# Nanobody variants against a carboxymuconolactone decarboxylase-like protein

The target was a carboxymuconolactone decarboxylase-like domain-containing protein from the Terrabacteria group.

Target sequence: MTTQAPERTLGAIAHGDAPVFEEIVQMHLDTLERSGLDERTYHLVRLAALVAVDSAPASYLMNLAAAQEAGLTAADAQGVTTAIAPIVGSARVVSAAGNVLRALGLDEILNENPE

Starting nanobody, numbered sequentially along the chain: QVQLQESGGGLVQPGGSLRLSCAASGFGEFELVMSWVRQAPGEGREWVSSILVIVGVPFYAKSVKGRFTIARDNVKNTLYLLMDSLKSDDTAVYYCAKLALLNGEVVESWGQGTQVTVSS

Predicted structure:
């Protein structure tokens, strides 16, 4: 598991092969199953982690799209950001909002401070 | 499919106030951003204000900050723009816009617009 997947995956990604995309998707599906979490809890936990590590914009959209397909709502996501704000700090939550805006092509909004 | 419908526009004197409303209807969407955008005659569209739904944080263009307030009623799923201290420069058609996830895709929705005219 540990010694072969990263090297094989990186090489294939560099060439843009379709089988590489399938392996990456399968790795994510395996993670859900091995986690033992129900799908709703799995997506809530992943969103919390993405905010905590200040993930790239594309990662937010991919995860929010997967969460939406699993039946999560915008209210659920707002609940996560509310719950973790005392832990990660409000600045990290605002940064996550900025990354969602960047992923949506709304970068100009970031010139303004929240009220 | 979500439909957006603006209301509350009209004719007002400089220094006056208006409240715009945007009723959103539709199901199965995960709202990401709701926005007000305006277009004056002969001009391109100008972003006015947005609210990021998952964090509830409002943003404003410099030209309206301190005068306009965006708010969202989660129960009614209605977006508002409270406009105070209106100037002639605020004359425009005001559009409500939304970016949301539906079936794993980002979808963009716009209303038909409501006219705001600030004139002596």
């Amino acid at each position: 598991m540990t010694t072969q997947a990263p090297e094989r995956t990186l090489g294939a990604i560099a060439h843009g092969d379709a089988p590489v995309f399938e392996e990456i998707v399968q790795m994510h599906l395996d993670t859900l199953e091995r986690s033992g979490l129900d799908e709703r809890t799995y997506h809530l936990v992943r969103l919390a982690a993405l905010v905590a590590v200040d993930s790239a914009p594309a990662s937010y959209l991919m995860n929010l799209a997967a969460a939406q397909e699993a039946g999560l709502t915008a209210a659920d996501a707002q609940g996560v950001t509310t719950a973790i704000a005392p832990i990660v700090g409000s600045a990290r939550v605002v940064s996550a909002a900025g990354n969602v805006l960047r992923a949506l092509g709304l970068d100009e909004i970031l010139n303004e401070n929240p009220e | 499919q979500v439909q957006l419908q603006e209301s509350g526009g009209g004719l007002v004197q400089p220094g006056g106030s208006l409240r715009l409303s945007c009723a959103a209807s539709g199901f199965g969407e995960f709202e990401l951003v709701m926005s007000w955008v305006r277009q004056a005659p002969g001009e391109g569209r100008e972003w006015v204000s947005s609210i990021l739904v998952i964090v509830g944080v409002p943003f404003y263009a410099k030209s309206v900050k301190g005068r306009f307030t965006i708010a969202r009623d989660n129960v009614k799923n209605t977006l508002y723009l409270l406009m105070d201290s209106l100037k002639s420069d605020d004359t425009a058609v005001y559009y409500c816009a939304k970016l949301a996830l539906l079936n794993g895709e980002v979808v963009e929705s716009w209303g038909q617009g409501t006219q705001v005219t600030v004139s002596s």

Nothing was measured in an assay; all structures and effects on binding were model predictions.

## Variant 1: L32→A/V55→H

In the starting design, which served as the first template, binder L32 in CDR1 touched target L104, while V55 in CDR2 lay against target T81, V93 and A97. With both mutated, the nanobody was expected to be a much weaker binder. It could not be placed reliably on the target. Alanine may have removed useful packing, and histidine may have been too bulky or polar for a largely nonpolar patch, but their effects were not separated.

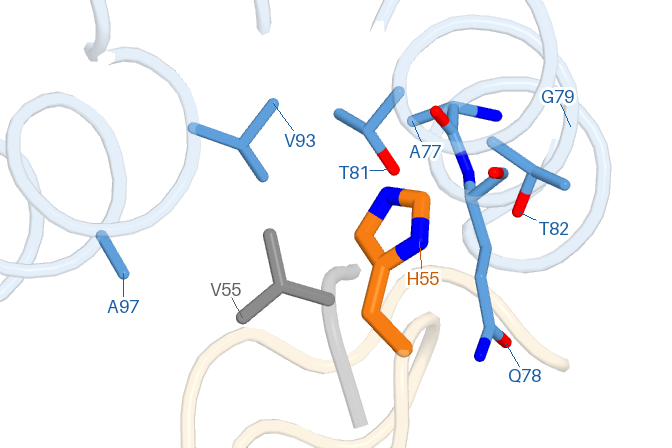
V55→H laid onto the template's pose, with the old side chain gray, the new one orange and target residues, including T81, V93 and A97, blue. The close-ups each come from a single predicted structure, whose polar contacts are dashed; the text follows the consensus of the predictions, so the two can differ.

## Variant 2: F30→T/G104→F

Binder F30 in CDR1 sat among target L64, Q68, L72, T73, A74 and A77, and G104 in CDR3 made a backbone hydrogen bond to target Q68. The pair of mutations was predicted to be very harmful, and no dependable complex emerged. Threonine probably covered less nonpolar surface, while phenylalanine may have strained a loop shape suited to glycine. Either could have been responsible.

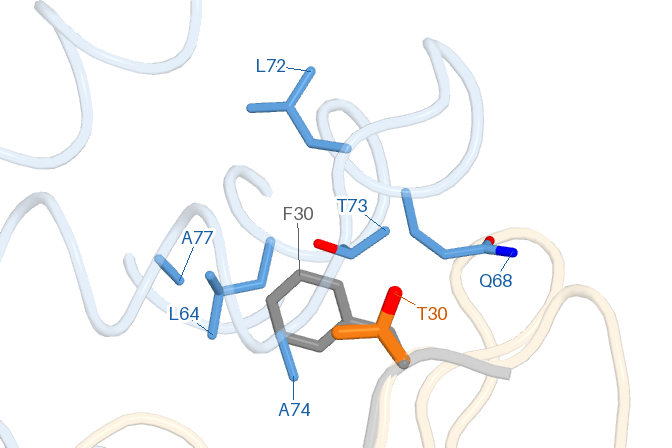
F30→T laid onto the template's pose, near target L64, Q68, A74 and A77.

## Variant 3: L32→Y

Binder L32, the neighbor of target L104, was mutated alone to tyrosine. A weaker binder was expected. The pose was uncertain, so new contacts could not be assigned, but a large, rigid ring with a hydroxyl may have fitted poorly where two leucines had met.

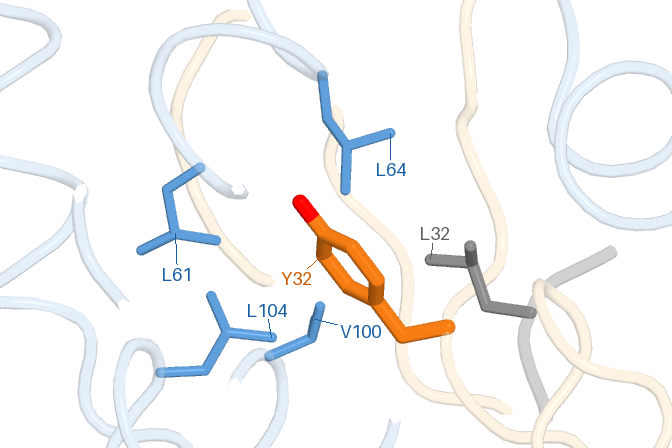
L32→Y with target L61, L64, V100 and L104.

## Variant 4: G56→I

Binder G56 in CDR2 only grazed target Q78. Isoleucine was predicted to be helpful, and this variant became the template.

The new side chain rested against Q78, probably burying part of the glutamine's hydrocarbon stem. Binder V53 and Y60 gained backbone hydrogen bonds to target Q78 and N113, respectively. Binder F59 traded target P114 for L110, and binder K65 lost its bond to the backbone of target N113, so some of the benefit may have come from a wider adjustment.

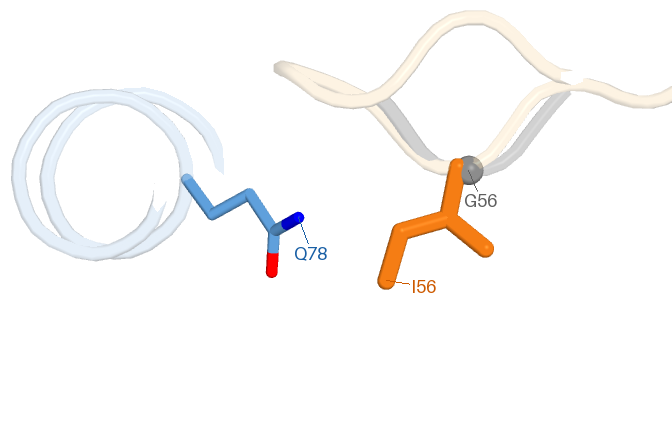
G56→I beside target Q78.

## Variant 5: V33→M

In CDR1, binder V33 touched target L106. The methionine variant was expected to be a weaker binder than the template. M33 kept that contact, and binder G104 gained a backbone hydrogen bond to target E69. However, binder L99 lost its contact with target L106, and binder Y60 its bond to target N113. The longer side chain may have pushed neighboring surfaces apart.

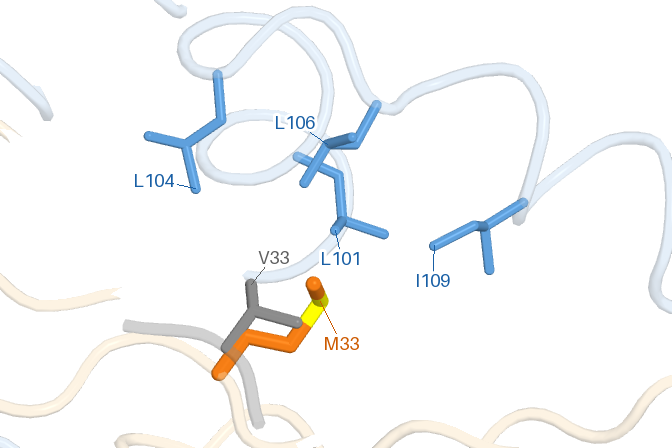
V33→M with target L101, L104, L106 and I109.

## Variant 6: I54→V/I56→G

In CDR2, binder I54 touched target A77 and made a backbone hydrogen bond to target T81, while binder I56 leaned on target Q78. Trimming both was predicted to be harmful. V54 preserved both interactions, whereas G56 hardly reached Q78. Lost packing at position 56 was the likelier cause, in line with variant 4, although a cost from V54 could not be excluded.

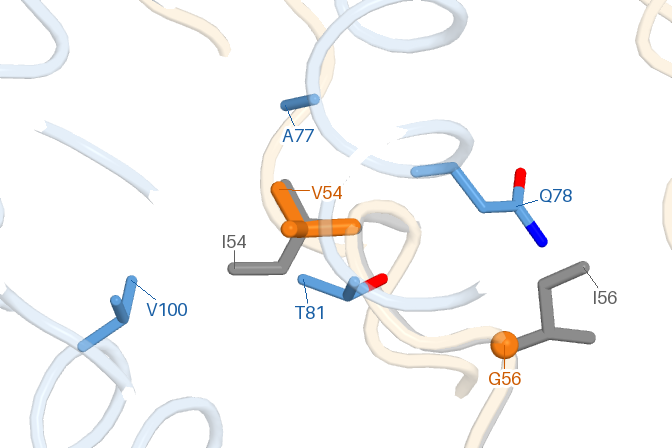
I54→V/I56→G with target A77, Q78, T81 and V100.

## Variant 7: L32→G

This mutation removed the binder side chain that met target L104. The result was expected to be a far weaker binder, and the model settled on no trustworthy pose. Glycine presumably left a nonpolar gap and may also have made CDR1 more flexible. Together with the tyrosine result, this suggested a site suited to leucine's size and shape.

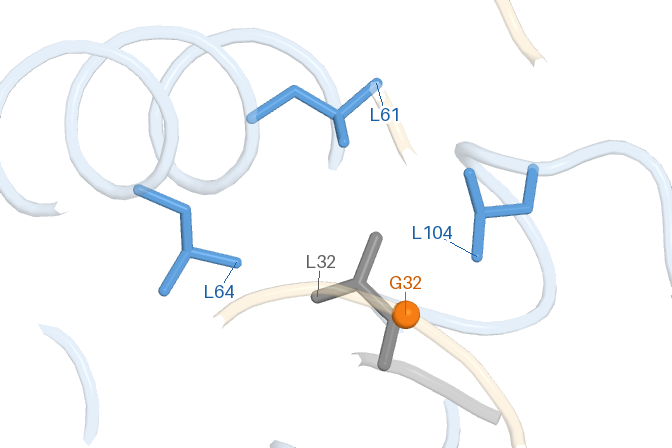
L32→G with target L61, L64 and L104.

## Variant 8: F30→Y

Tyrosine added a hydroxyl to binder F30, whose ring lay between target L64, Q68 and A77 and the stretch from L72 to A74. This small addition was predicted to be very harmful. No reliable placement was found. The site may have lacked room for the hydroxyl, or buried it without a hydrogen-bond partner to replace water.

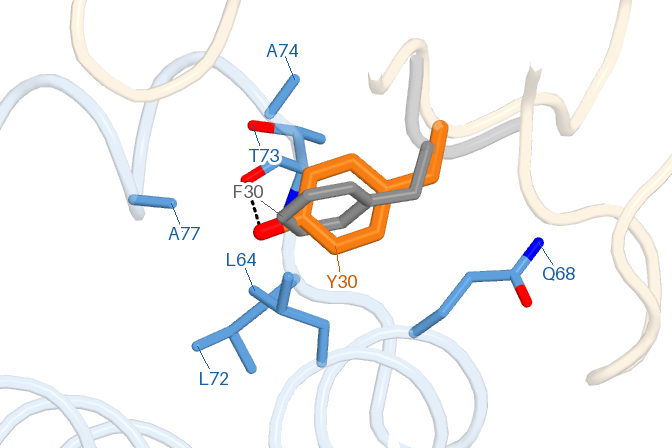
F30→Y among target L64, Q68, L72, T73, A74 and A77.

## Variant 9: G28→A

Binder G28 in CDR1 formed a backbone hydrogen bond to target Q68. Alanine was predicted to be harmless but offered no advantage, so the template kept glycine. A28 had no persistent contact with the target, which suggested that this hydrogen bond contributed little.

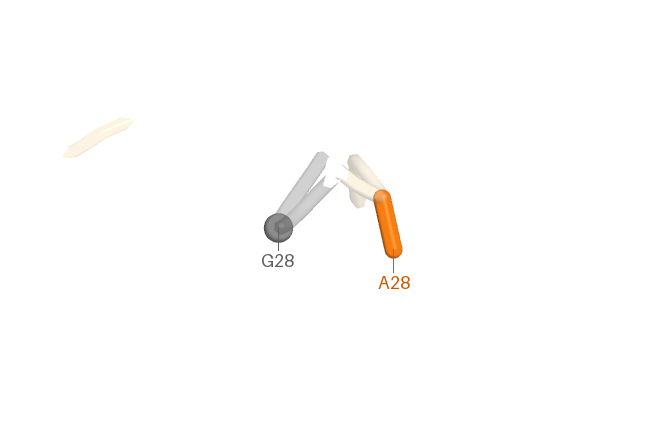
G28→A with the old binder laid onto the new pose and no target residue close enough to draw.

## Variant 10: V53→I

Binder V53 in CDR2 engaged target Q78 through a backbone hydrogen bond. With isoleucine, binding was expected to be about as strong, and the template was unchanged. The bond persisted, probably because another β-branched residue, only one carbon larger, supported the same backbone shape.

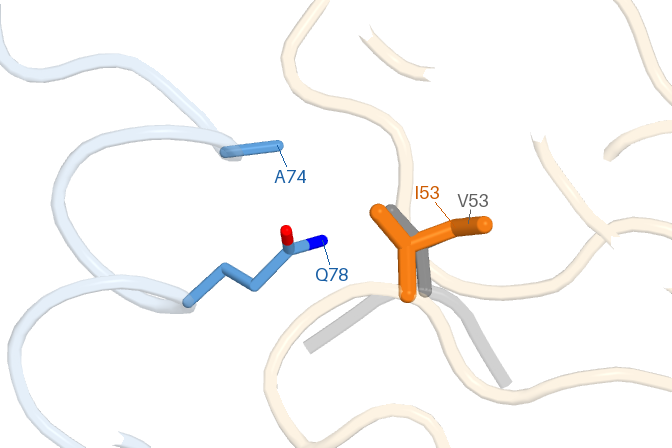
V53→I near target A74 and Q78.

## Variant 11: I54→D

Aspartate replaced binder I54, which lay against target A77 and hydrogen-bonded through its backbone to target T81. A much weaker binder was expected. The complex could not be modelled with confidence. A carboxylate is costly to strip of water, and the methyl group of A77 would probably have offered nothing in return.

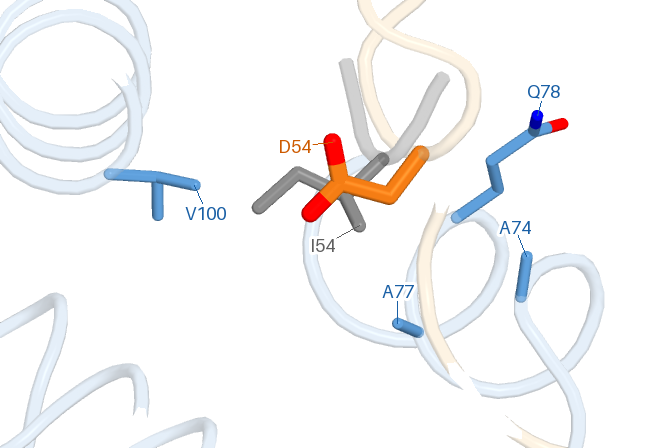
I54→D laid onto the template's pose, with target A74, A77, Q78 and V100.

## Variant 12: F30→D

Binder F30, nestled among target L64, Q68, A77 and their neighbors, was changed to aspartate. The mutation was predicted to be severely harmful and left the pose unresolved. It likely gave up hydrophobic packing while bringing a negative charge to a patch with no positive partner.

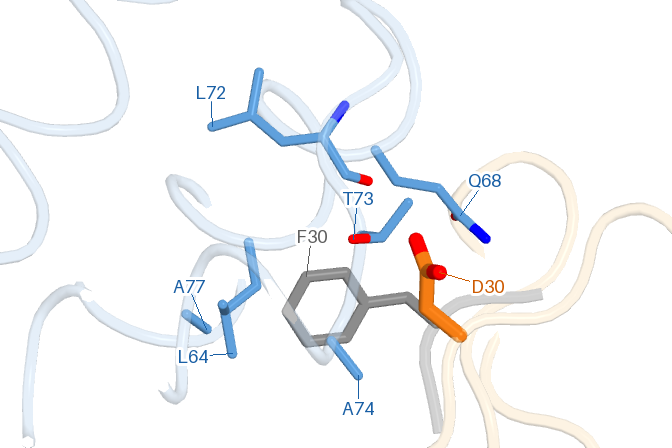
F30→D with target L64, Q68, L72, T73, A74 and A77.

## Variant 13: F30→L/P58→T

Binder F30 contacted target L64, Q68, L72, T73, A74 and A77, whereas P58 in CDR2 had no lasting target contact. Together the mutations were predicted to be helpful, and both joined I56 in the template.

L30 touched target Q68, T73 and A74, T58 still made no stable contact, and binder G104 gained a backbone hydrogen bond to target E69. The smaller footprint at position 30 did not itself explain the gain. Leucine may have stayed hydrophobic while letting the loops settle, or losing proline may have relaxed CDR2; neither mutation was tried alone.

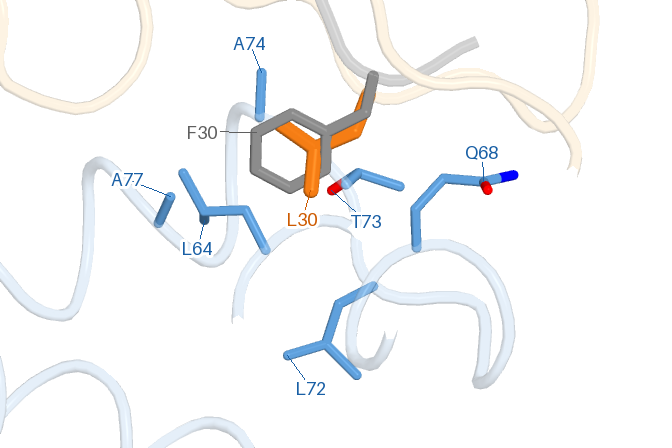
F30→L with target residues including Q68, T73 and A74.

## Variant 14: L32→I/V53→N

In the new template, binder L32 met target L104, and binder V53 touched target A74 besides making its backbone bond to Q78. This variant was expected to be a weaker binder.

I32 still reached L104, and N53 kept the bond but lost A74. Binder L30 also lost target A74, binder L101 lost target A65, and the bond from binder G104 to target E69 disappeared. Altered branching at 32, added polarity at 53, or both may have shifted the loops.

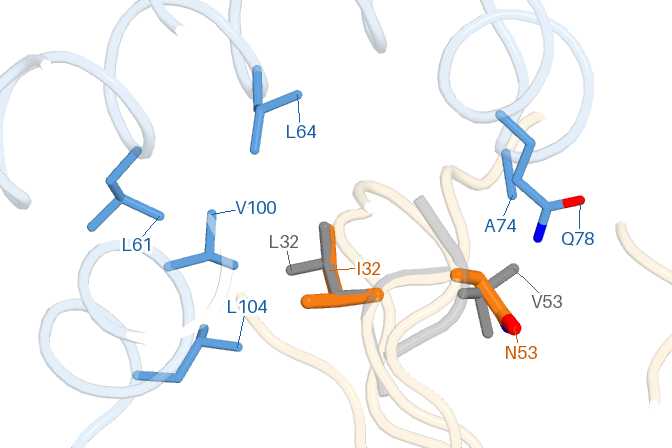
L32→I/V53→N with target residues including A74, Q78 and L104.

## Variant 15: L52→V

Binder L52 in CDR2 rested on target A97 and V100, along one face of a helix. Shortening it to valine was expected to give a much stronger binder, and the mutation entered the template.

V52 kept both contacts and added target L101. Binder V33 also reached target L101 and binder F59 reached target A97, although binder V55 lost target V93. The compact side chain probably let the helix sit more snugly against the surrounding binder residues.

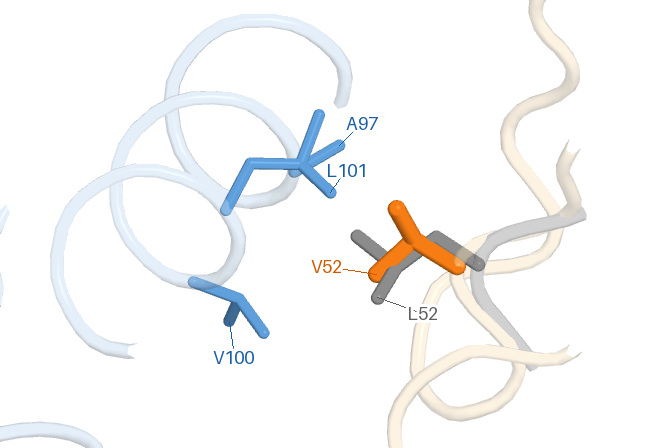
L52→V facing target A97, V100 and L101.

## Variant 16: V52→I

Isoleucine added one carbon to binder V52, which touched target A97, V100 and L101. The change was predicted to be harmful. I52 retained those partners, while binder I54 gained target V100 and binder L101 gained target L61. Yet binder V33 and F59 lost the contacts that had arrived with valine. Like leucine, isoleucine may have propped the helix away from these neighbors.

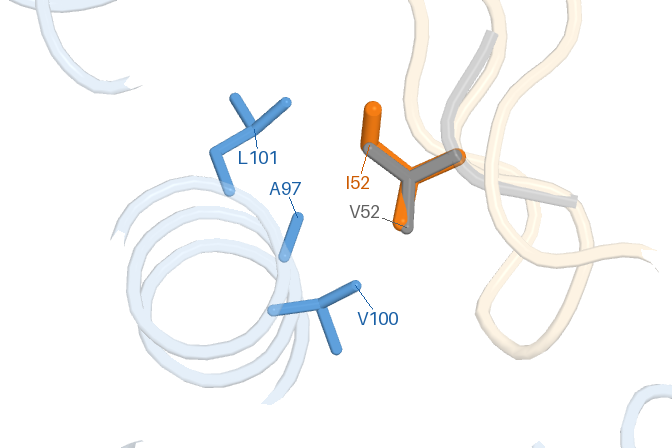
V52→I facing target A97, V100 and L101.

## Variant 17: V53→Y

Binder V53, now linked to the target only by its backbone hydrogen bond to Q78, became tyrosine. The variant was expected to be a far weaker binder. Y53 kept the bond and touched target A74, while binder V57 and V106 gained target V94 and L61, respectively. These contacts did not explain the loss, though the ring may have strained CDR2.

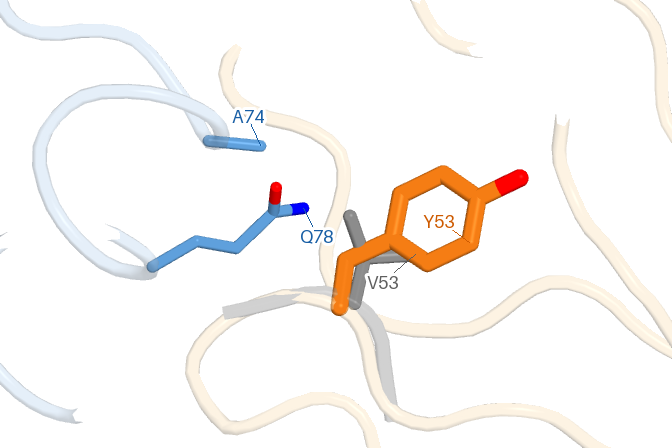
V53→Y near target A74 and Q78.

## Variant 18: I56→G/L101→W

Binder I56 lay against target Q78, and binder L101 in CDR3 against target L64, A65 and Q68. Mutating both was predicted to be harmful. G56 only brushed Q78, W101 kept leucine's partners and added target L61, and binder V57 gained target V94. Glycine at 56 had already compared poorly, so it may have accounted for the decline; tryptophan's own effect remained unknown.

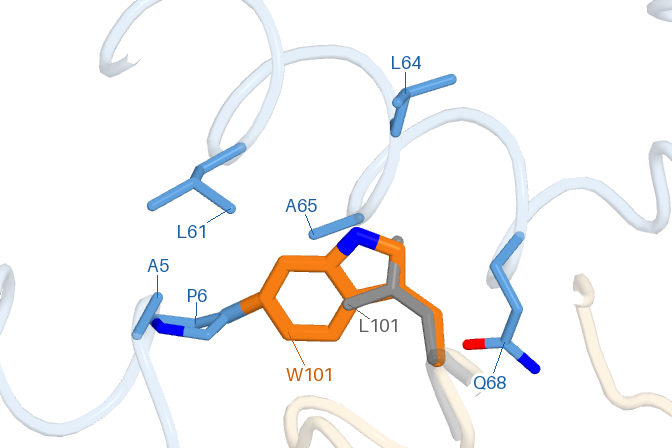
Binder L101→W with target residues including L61, L64, A65 and Q68.

## Variant 19: V52→I/L101→E

Binder V52 contacted target A97, V100 and L101, while the binder's own L101 contacted target L64, A65 and Q68. The combination was predicted to be very harmful, and no credible pose remained. Isoleucine alone had cost less in variant 16, which pointed to an added penalty from glutamate, plausibly for bringing charge against nonpolar L64 and A65.

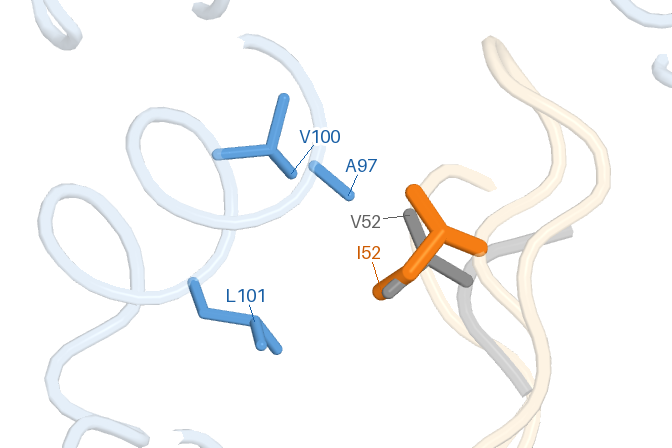
V52→I with target A97, V100 and L101.

## The final template

The best design was variant 15, carrying F30→L/L52→V/G56→I/P58→T. It was expected to be a much stronger binder than the start, and its interface was modelled with confidence.

Final sequence: QVQLQESGGGLVQPGGSLRLSCAASGFGELELVMSWVRQAPGEGREWVSSIVVIVIVTFYAKSVKGRFTIARDNVKNTLYLLMDSLKSDDTAVYYCAKLALLNGEVVESWGQGTQVTVSS

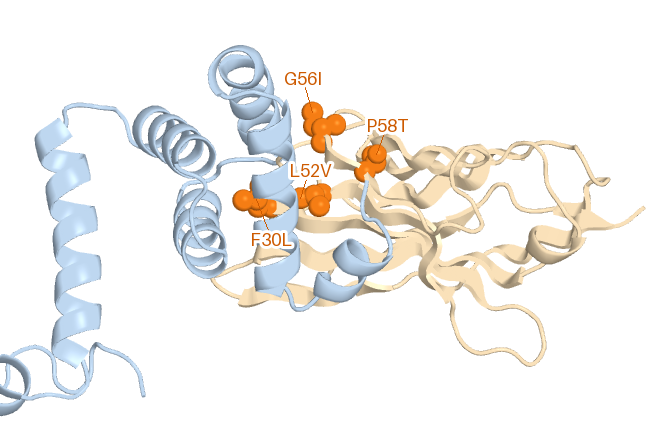
The whole final complex, with the target pale blue, the binder pale orange and side chains that differ from the start as orange spheres.

## What the predictions favored

The predictions favored medium-sized nonpolar side chains fitted closely to the target's helices. Binder L30, I54 and L101 gathered around target L64, and binder V52, V55, V57 and F59 around target A97. Binder L32, V33, L99 and V106 covered target L104, while framework W47 joined F59 on target I109. Most hydrogen bonds came from the binder's backbone, reaching target Q68, E69, Q78, T81 and N113.

The clearest preferences in the binder were valine over leucine or isoleucine at 52, isoleucine over glycine at 56, leucine over glycine or tyrosine at 32, and valine over methionine at 33. Position 30 suited a purely hydrophobic side chain, with leucine favored in combination with T58. Position 28 accepted glycine or alanine, and 53 accepted valine or isoleucine.

The predictions argued against acidic residues at binder positions 30, 54 and probably 101, tyrosine at 30, 32 or 53, and glycine at 32 or 56. Extra contacts from a larger side chain did not reliably improve predicted binding; the favored residues appeared to fill their own space while leaving their neighbors room to pack.